User: The target is subtilisin inhibitor 1 from the grass family: MAGADPTRTSWPEVVGIPATPAVMKINHDRSDVAIEVLPDGTKVPKGFNAKRVRVFFDAKESQGLVVRTPVVG

The starting binder is this nanobody: QVQLQESGGGLVQAGGSLRLSCAASGYPVSKAIMGWYRQAPGKEREFVAAIEWGGNIYYADSVKGRFTISRDNAKNTVYLQMNSLKPEDTAVYYCAAFIIRGGILHKYWGQGTQVTVSS

Here is the predicted structure of the unmutated complex.
């Protein structure tokens, strides 16, 4: 079975699913990145970080659906 | 601070059952993503099951219908009931807690408990 993918930088397939399975998928693919899980609309510091993935979710819904493609940066 | 302690592993014959426990301290299991992972010799650690704060449950395809994750919030403990065990289930089983604090996902792991399924 395929293991981690250390070159992966984007997870478009998780848009529209709950943040929990999205986080689990990102962690499986890239266990070396720090994952931030943030309500949509959260102001974040500027700058690129090659070891960070931010997951923005819809805080207005109980499912907490991912609203943007999570990317490394 | 956050500590996870697995128990319940052992040797069992194929077709048998085991129940693993993960006692957590330092954070309520009801507010975390609690999960079970396993690692067989020479293989990568793989996802088995998870239960998150809203009560949603996720299983790897290889264990669906045989394994059941549950939690007891009063005891701050998560369980993995493993039925119909196969030799392929032989692995070290790890409890994991994924906890969001200040918007950051923190990952905590137990020490692991050995499950050996003999044919």
């Amino acid at each position: 079975m395929a293991g981690a993918d250390p070159t992966r930088t984007s997870w478009p397939e998780v848009v529209g699913i709950p943040a929990t399975p999205a986080v689990m998928k990102i962690n499986h693919d890239r266990s070396d990145v720090a994952i931030e899980v943030l309500p949509d609309g959260t102001k974040v510091p500027k700058g690129f970080n090659a070891k960070r993935v931010r997951v923005f979710f819809d805080a207005k819904e109980s499912q907490g659906l991912v609203v943007r493609t999570p990317v490394v940066g | 601070q956050v500590q996870l302690q697995e128990s319940g592993g052992g040797l069992v014959q194929a077709g048998g059952s085991l129940r693993l426990s993960c006692a957590a301290s330092g954070y309520p299991v009801s507010k975390a993503i609690m999960g079970w992972y396993r690692q067989a010799p020479g293989k990568e650690r793989e996802f088995v099951a998870a239960i998150e704060w809203g009560g949603n449950i996720y299983y790897a395809d290889s264990v669906k219908g045989r394994f059941t994750i549950s939690r007891d919030n009063a005891k701050n403990t998560v369980y993995l009931q493993m039925n119909s065990l196969k030799p392929e289930d032989t692995a070290v089983y790890y409890c994991a807690a994924f906890i969001i604090r200040g918007g950051i996902l923190h990952k905590y792991w137990g020490q692991g408990t050995q499950v050996t399924v003999s044919s």

Where do they meet?

Advisor: Every structure and outcome here is computed; none is measured. Numbering runs sequentially along each chain rather than by an antibody scheme.

The nanobody covers a target helix and a neighboring strand. On the helix, binder Ile33, Glu52 and Tyr58 surround target Thr20, binder Phe47, Ala50 and Tyr58 meet target Met24, and binder Phe98 and Lys107 reach target Asn27. Along the strand, Gly103 and Leu105 of the binder's CDR3 loop form backbone hydrogen bonds with target Val37 and Ile35, respectively.

User: What is the expected effect of p.Glu52Asp on binding?

Advisor: It is expected to enhance binding greatly, and becomes the running best. In the binder's CDR2 loop, Glu52 only rests against target Thr20, whereas Asp52 also hydrogen-bonds to it. Binder Phe98 gains contact with target Met24 too. The shorter side chain probably places the same carboxylate at a better distance from the threonine.

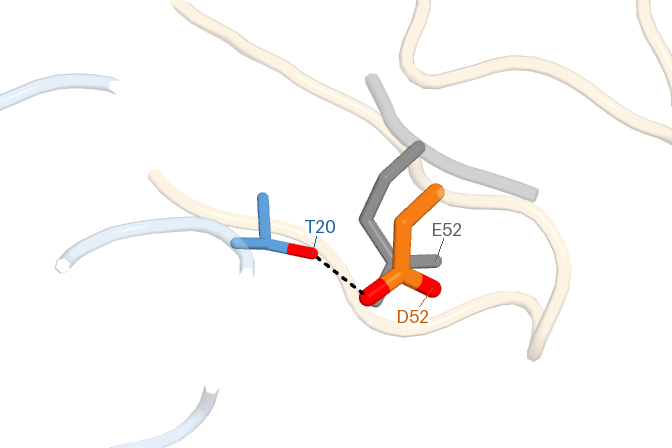
The p.Glu52Asp mutation beside target Thr20, with the old side chain gray, the new one orange and the target blue. Here and below, any dashes link polar atoms that lie close in one sampled model; some don't hold up in repeat predictions, and the text doesn't count them.

User: Would p.Lys107Ser be a gain or a loss?

Advisor: A predicted gain, and it is carried forward. This CDR3 lysine hydrogen-bonds to target Asn27 and the backbone of target Ser31, while serine merely grazes Asn27. However, binder Ile33 and Tyr37 now reach target Met24, and binder Tyr58 reaches target Pro18. Removing the long side chain may let the binder settle more snugly on the helix.

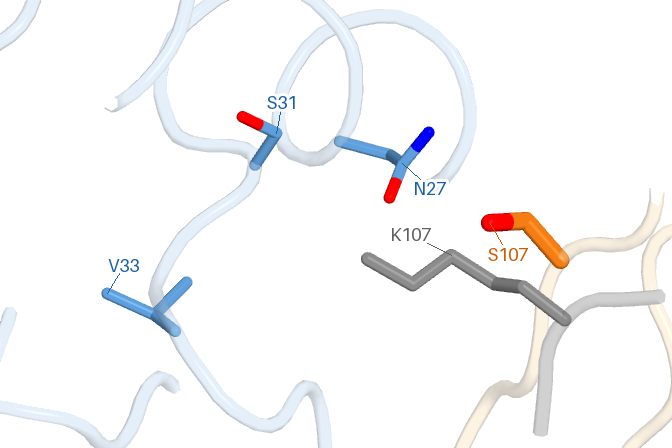
The p.Lys107Ser mutation with target Asn27, Ser31 and Val33.

User: Give me a call on p.Tyr58Lys: keep, cut, or indifferent?

Advisor: Cut; predicted binding worsens sharply. The CDR2 tyrosine lies against target Pro18, Thr20 and Pro21, and with lysine the binder cannot be placed reliably. Aromatic rings pack well on prolines, so a flexible, charged chain is probably a poor substitute.

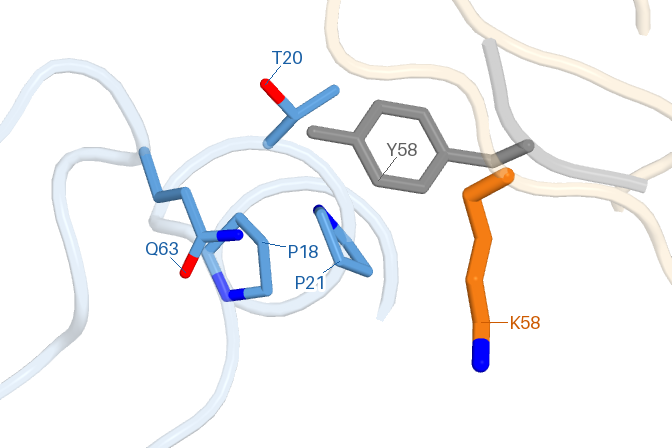
The p.Tyr58Lys mutation with target Pro18, Thr20, Pro21 and Gln63.

User: If p.Leu105Phe were the only difference from the running best, would binding remain the same?

Advisor: No, it is predicted to fall steeply, so leucine stays. Phenylalanine keeps this CDR3 position's contacts with target Val23 and Ile35, including the backbone bond, and adds target Asn27. Binder Ile104 gains contact with target Glu36, but binder Ile33 loses target Met24. The larger ring may shift the binder on the helix, at a cost the new contacts cannot repay.

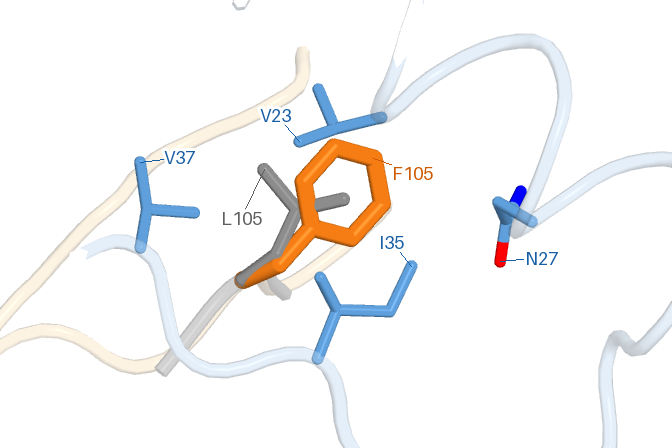
The p.Leu105Phe mutation with target Val23, Asn27, Ile35 and Val37.

User: What should I expect from p.Asn56Thr?

Advisor: It is expected to diminish binding and is dropped. Asn56 in CDR2 brushes target loop residues Ser62 and Gln63, while threonine makes no lasting contact. Branching close to the backbone, it may lack the reach.

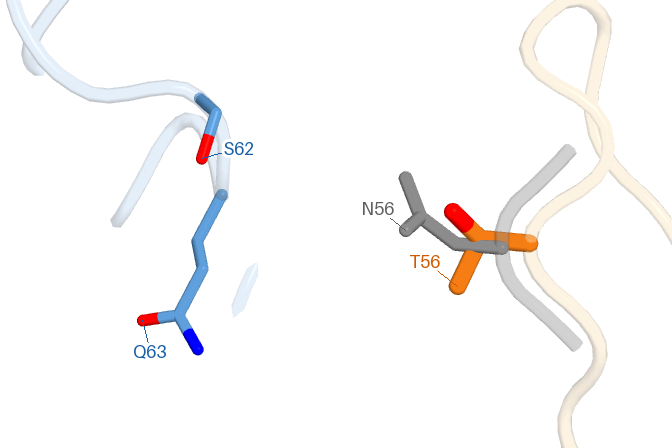
The p.Asn56Thr mutation with target Ser62 and Gln63.

User: Is p.Asn56Phe/p.Gly102Arg a gain or a loss?

Advisor: A computed gain, and both mutations join the running best. Binder Phe56 turns a light touch on target Ser62 and Gln63 into real packing. Position 102 in CDR3 has no stable target contact as either glycine or arginine. The contacts point toward the ring, but this trial does not separate the two.

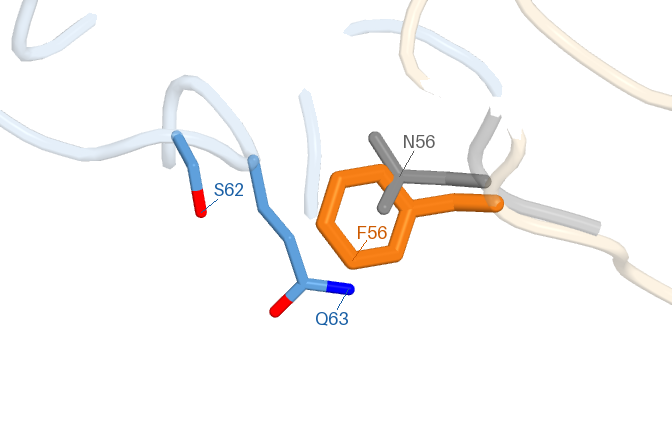
The p.Asn56Phe mutation with target Ser62 and Gln63.

User: Keep, cut, or indifferent on p.Ile57Leu/p.Arg101Ile?

Advisor: Indifferent; predicted binding is about flat, and neither is adopted. Binder positions 57 in CDR2 and 101 in CDR3 do not consistently touch the target before or after, which fits the lack of effect.

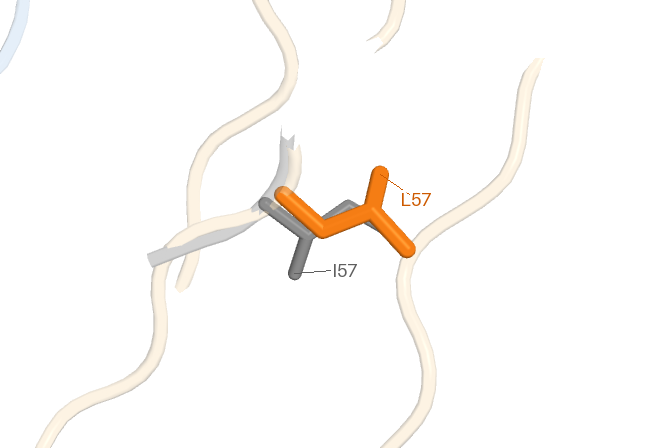
The p.Ile57Leu mutation, with no target residue close enough to draw.

User: With only p.Trp53Thr/p.Phe98Leu changed, would binding stay the same?

Advisor: No, it is predicted to drop greatly, and the pair is discarded. In CDR2, Thr53 loses tryptophan's faint contact with target Thr20. In CDR3, Leu98 keeps target Met24 but loses target Asn27. Binder Leu105 picks up Asn27, and binder Arg45 gains a backbone hydrogen bond to target His28, apparently without compensating. Losing the ring at 98 is a plausible cause, though either mutation could contribute.

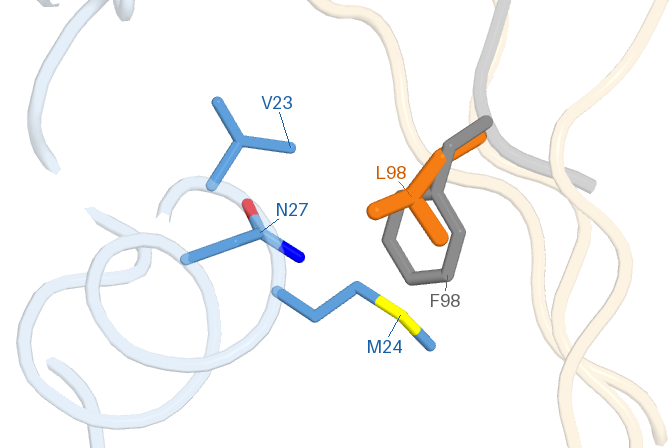
The p.Phe98Leu mutation with target Val23, Met24 and Asn27.

User: What is the expected effect of p.Phe98Met/p.Leu105Tyr?

Advisor: It is expected to weaken binding severely, so neither is kept. In the running best, binder Phe98 covers target Met24 and Asn27, and binder Leu105 sits against target Val23 and Ile35. The variant has no trustworthy bound arrangement to inspect. Tyrosine may crowd position 105, as phenylalanine seems to, but methionine's share is unknown.

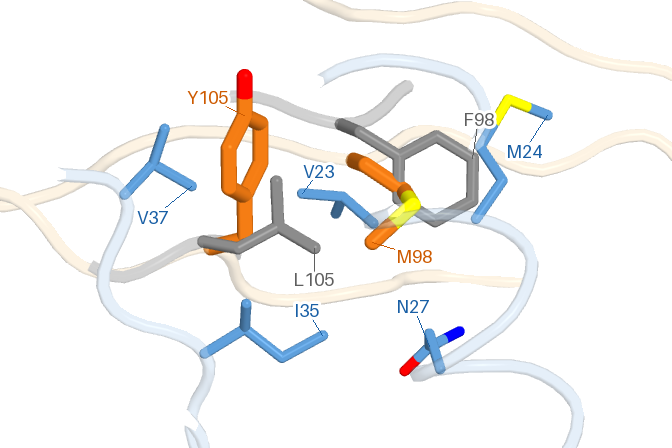
The p.Phe98Met/p.Leu105Tyr pair with target Val23, Met24, Asn27, Ile35 and Val37.

User: Would p.Asp52Leu/p.Ser107Leu be a gain or a loss?

Advisor: A large predicted loss, and the running best stands. How this variant sits on the target is uncertain. Leucine's side chain cannot reproduce the hydrogen bond from binder Asp52 to target Thr20, and at 107 it restores bulk near target Asn27. Either could be responsible.

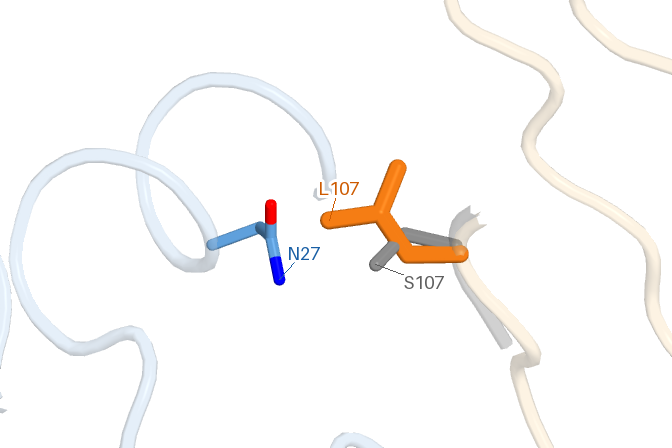
The p.Ser107Leu mutation near target Asn27, with the variant laid onto the earlier design's pose.

User: What is your call on p.Phe98Asp?

Advisor: Cut; modelled binding is much worse. Aspartate gives up the ring's contacts with target Met24 and Asn27, and binder framework residue Tyr37 loses Met24 as well. A short, charged group probably disrupts the hydrophobic cluster around that methionine.

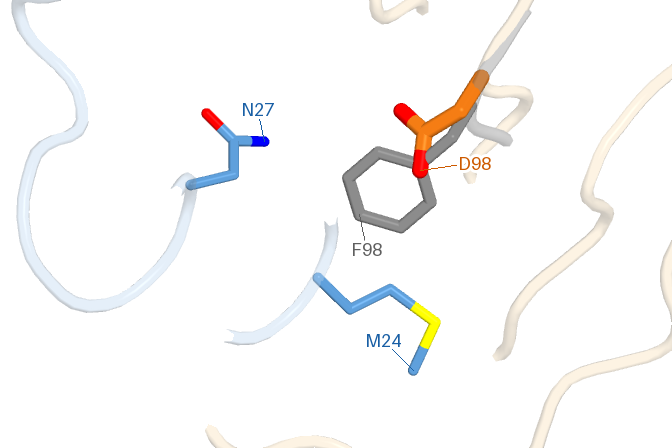
The p.Phe98Asp mutation with target Met24 and Asn27.

User: If p.Trp53Gly/p.Gly103Ser were the only difference, would binding remain the same?

Advisor: No, it is predicted to increase, and both are carried forward. Binder Gly53 loses tryptophan's glancing contact with target Thr20, while binder Ser103 keeps the backbone hydrogen bond that glycine makes with target Val37. These contacts do not explain the improvement or show which mutation supplies it.

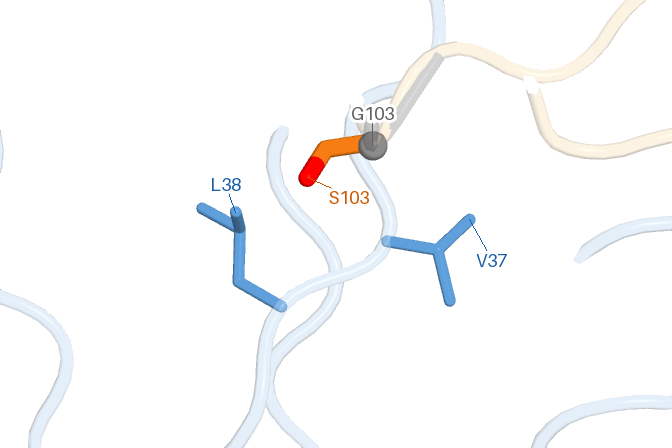
The p.Gly103Ser mutation with target Val37 and Leu38.

User: How is p.Phe98Gln expected to affect binding?

Advisor: It is expected to diminish binding greatly, so phenylalanine stays. Glutamine only skims target Met24 and Asn27, where the ring sits firmly against Met24, and binder Tyr37 again loses that methionine. Since glutamine is neutral, the trouble at 98 seems to go beyond charge to the loss of a broad hydrophobic face.

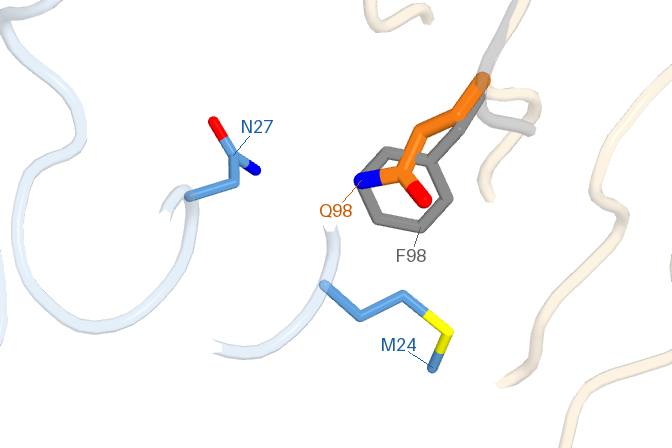
The p.Phe98Gln mutation with target Met24 and Asn27.

User: Gain or loss for p.Phe56Ile/p.Ser103Gly?

Advisor: A heavy predicted loss, and both are rejected. Binder Ile56 no longer holds against target Ser62 and Gln63, while returning to glycine at 103 preserves the backbone bond to target Val37. This suggests that position 56 needs reach as well as hydrophobicity, although removing the serine may also matter.

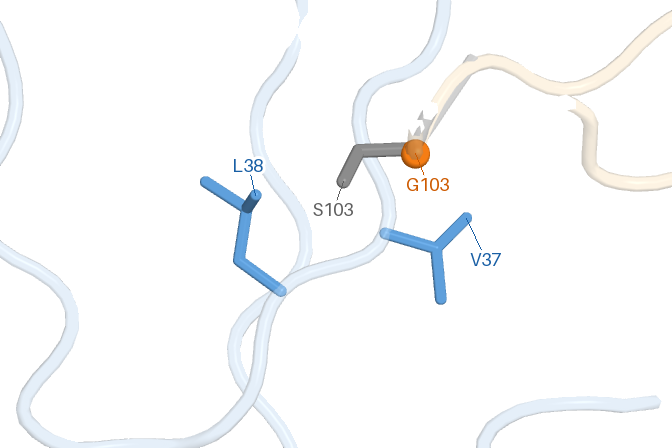
The p.Ser103Gly mutation with target Val37 and Leu38.

User: Keep, cut, or indifferent on p.Phe56Ile/p.Tyr58Asp?

Advisor: Cut; predicted binding is far weaker, and no dependable complex emerges. Two CDR2 rings go at once: binder Phe56 lies on target Ser62 and Gln63, and binder Tyr58 covers target Pro18, Thr20 and Pro21 while hydrogen-bonding to Gln63. The smaller replacements probably cannot span that surface.

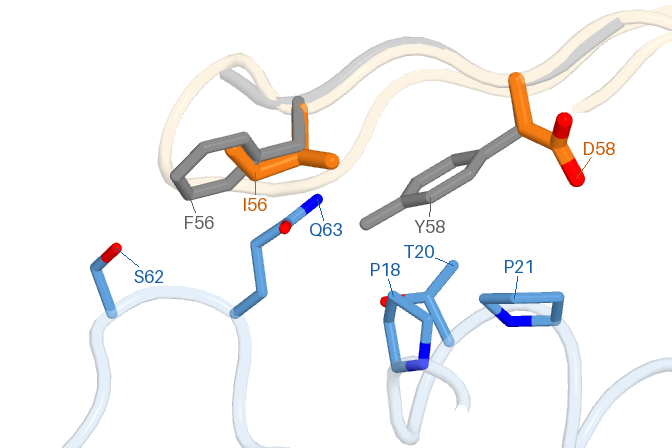
The p.Phe56Ile/p.Tyr58Asp variant laid onto the earlier design's pose, with target Pro18, Thr20, Pro21, Ser62 and Gln63.

User: Would binding be unchanged with p.Asp52Ala alone?

Advisor: No, it is computed to decrease sharply, so aspartate is retained. Alanine loses the hydrogen bond to target Thr20 and hardly reaches that residue. Together with the glutamate comparison, this suggests that binder position 52 needs a precisely placed hydrogen-bond acceptor.

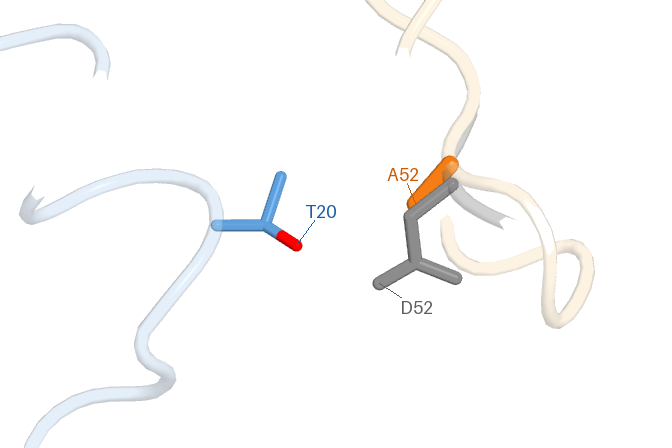
The p.Asp52Ala mutation with target Thr20.

User: What is the expected effect of p.Ile104Leu?

Advisor: It is expected to have essentially none, and isoleucine stays. This CDR3 residue trades light contact with target Ile35 and Glu36 for packing against target Ala34. The two similar side chains appear to serve about equally beside the strand.

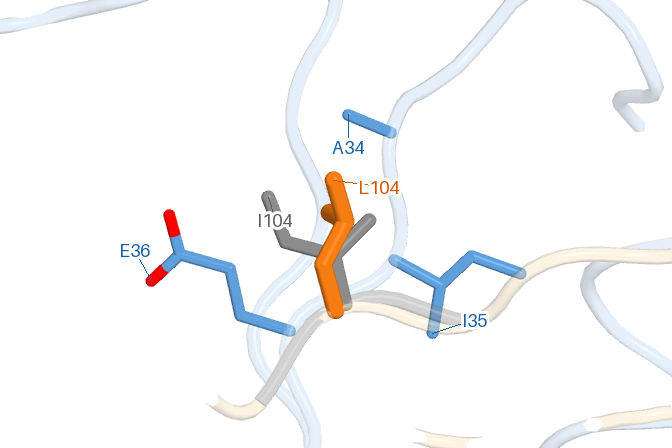
The p.Ile104Leu mutation with target Ala34, Ile35 and Glu36.

User: Would p.Asp52Lys/p.Phe56Arg be a gain or a loss?

Advisor: A large predicted loss, so neither is taken. Binder Lys52 lacks aspartate's hydrogen bond and scarcely meets target Thr20, while binder Arg56 only grazes target Ser62 and Gln63, where the ring packs. Long, positive side chains seem to fit these uncharged patches poorly, though their separate costs are unknown.

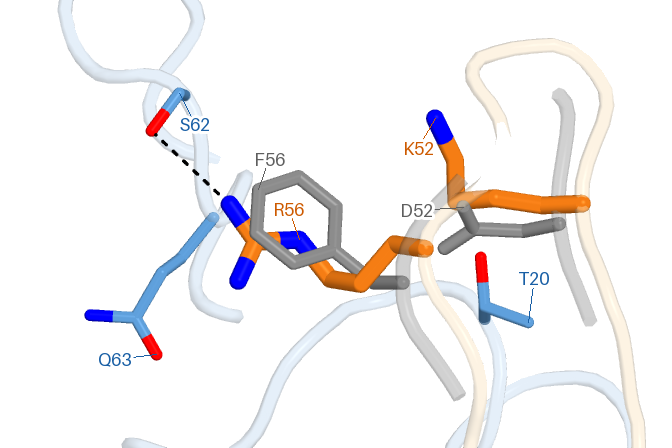
The p.Asp52Lys/p.Phe56Arg pair with target Thr20, Ser62 and Gln63.

User: Give me a call on p.Arg101Ile/p.His106Tyr.

Advisor: Indifferent; modelled binding is roughly level, and the running best is unchanged. Neither CDR3 position engages the target steadily before or after, which probably explains why such different side chains are tolerated.

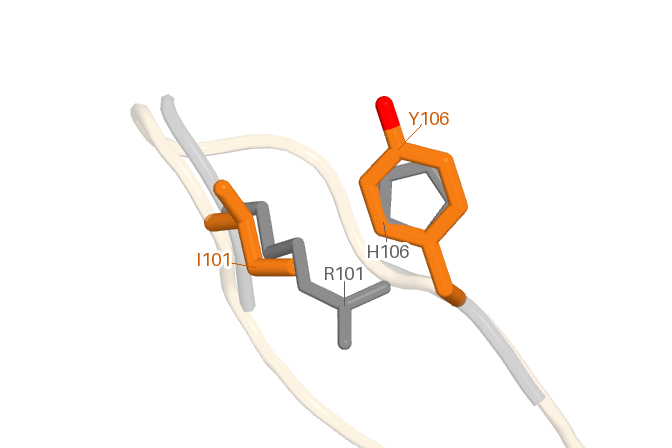
The p.Arg101Ile/p.His106Tyr pair, with no target residue close enough to draw.

User: Which design is best overall?

Advisor: The one carrying p.Glu52Asp/p.Trp53Gly/p.Asn56Phe/p.Gly102Arg/p.Gly103Ser/p.Lys107Ser. It is predicted to bind far better than the starting nanobody, with a confidently modelled interface.

Its sequence is: QVQLQESGGGLVQAGGSLRLSCAASGYPVSKAIMGWYRQAPGKEREFVAAIDGGGFIYYADSVKGRFTISRDNAKNTVYLQMNSLKPEDTAVYYCAAFIIRRSILHSYWGQGTQVTVSS

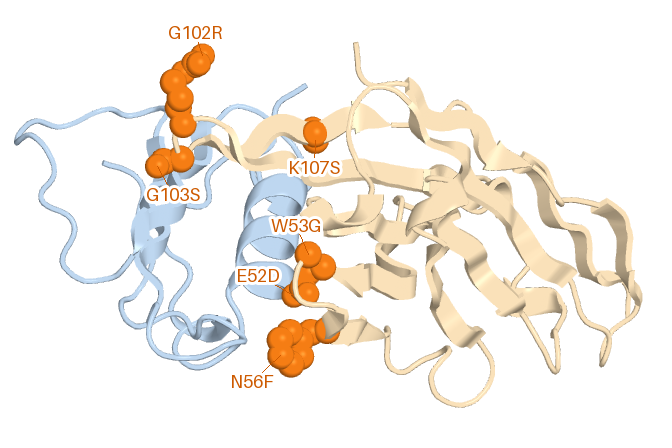
The whole final complex, with the target pale blue, the binder pale orange and side chains that differ from the start as orange spheres.

User: What does this target want from a binder?

Advisor: The predictions favor a hydrophobic cradle for target Met24, built from binder Ile33, Tyr37, Phe47, Ala50 and Phe98. In CDR2, they favor a short acceptor, Asp52, for target Thr20, an aromatic Tyr58 across target Pro18 and Pro21, and probably a ring at 56 against target Ser62 and Gln63.

Along the strand, they favor backbone hydrogen bonds from binder positions 103 and 105 to target Val37 and Ile35, backed by the binder's aliphatic Ile100 and Leu105. A small serine is preferred to lysine at binder position 107. Binder Gly53 and Ser103 are supported as a pair, and Arg102 only alongside Phe56, while positions 57, 101, 104 and 106 tolerate the changes tried.

In the binder, the predictions argue against polar replacements for Phe98, lysine for Tyr58, a bulky ring at 105 and anything at 52 that gives up the hydrogen bond.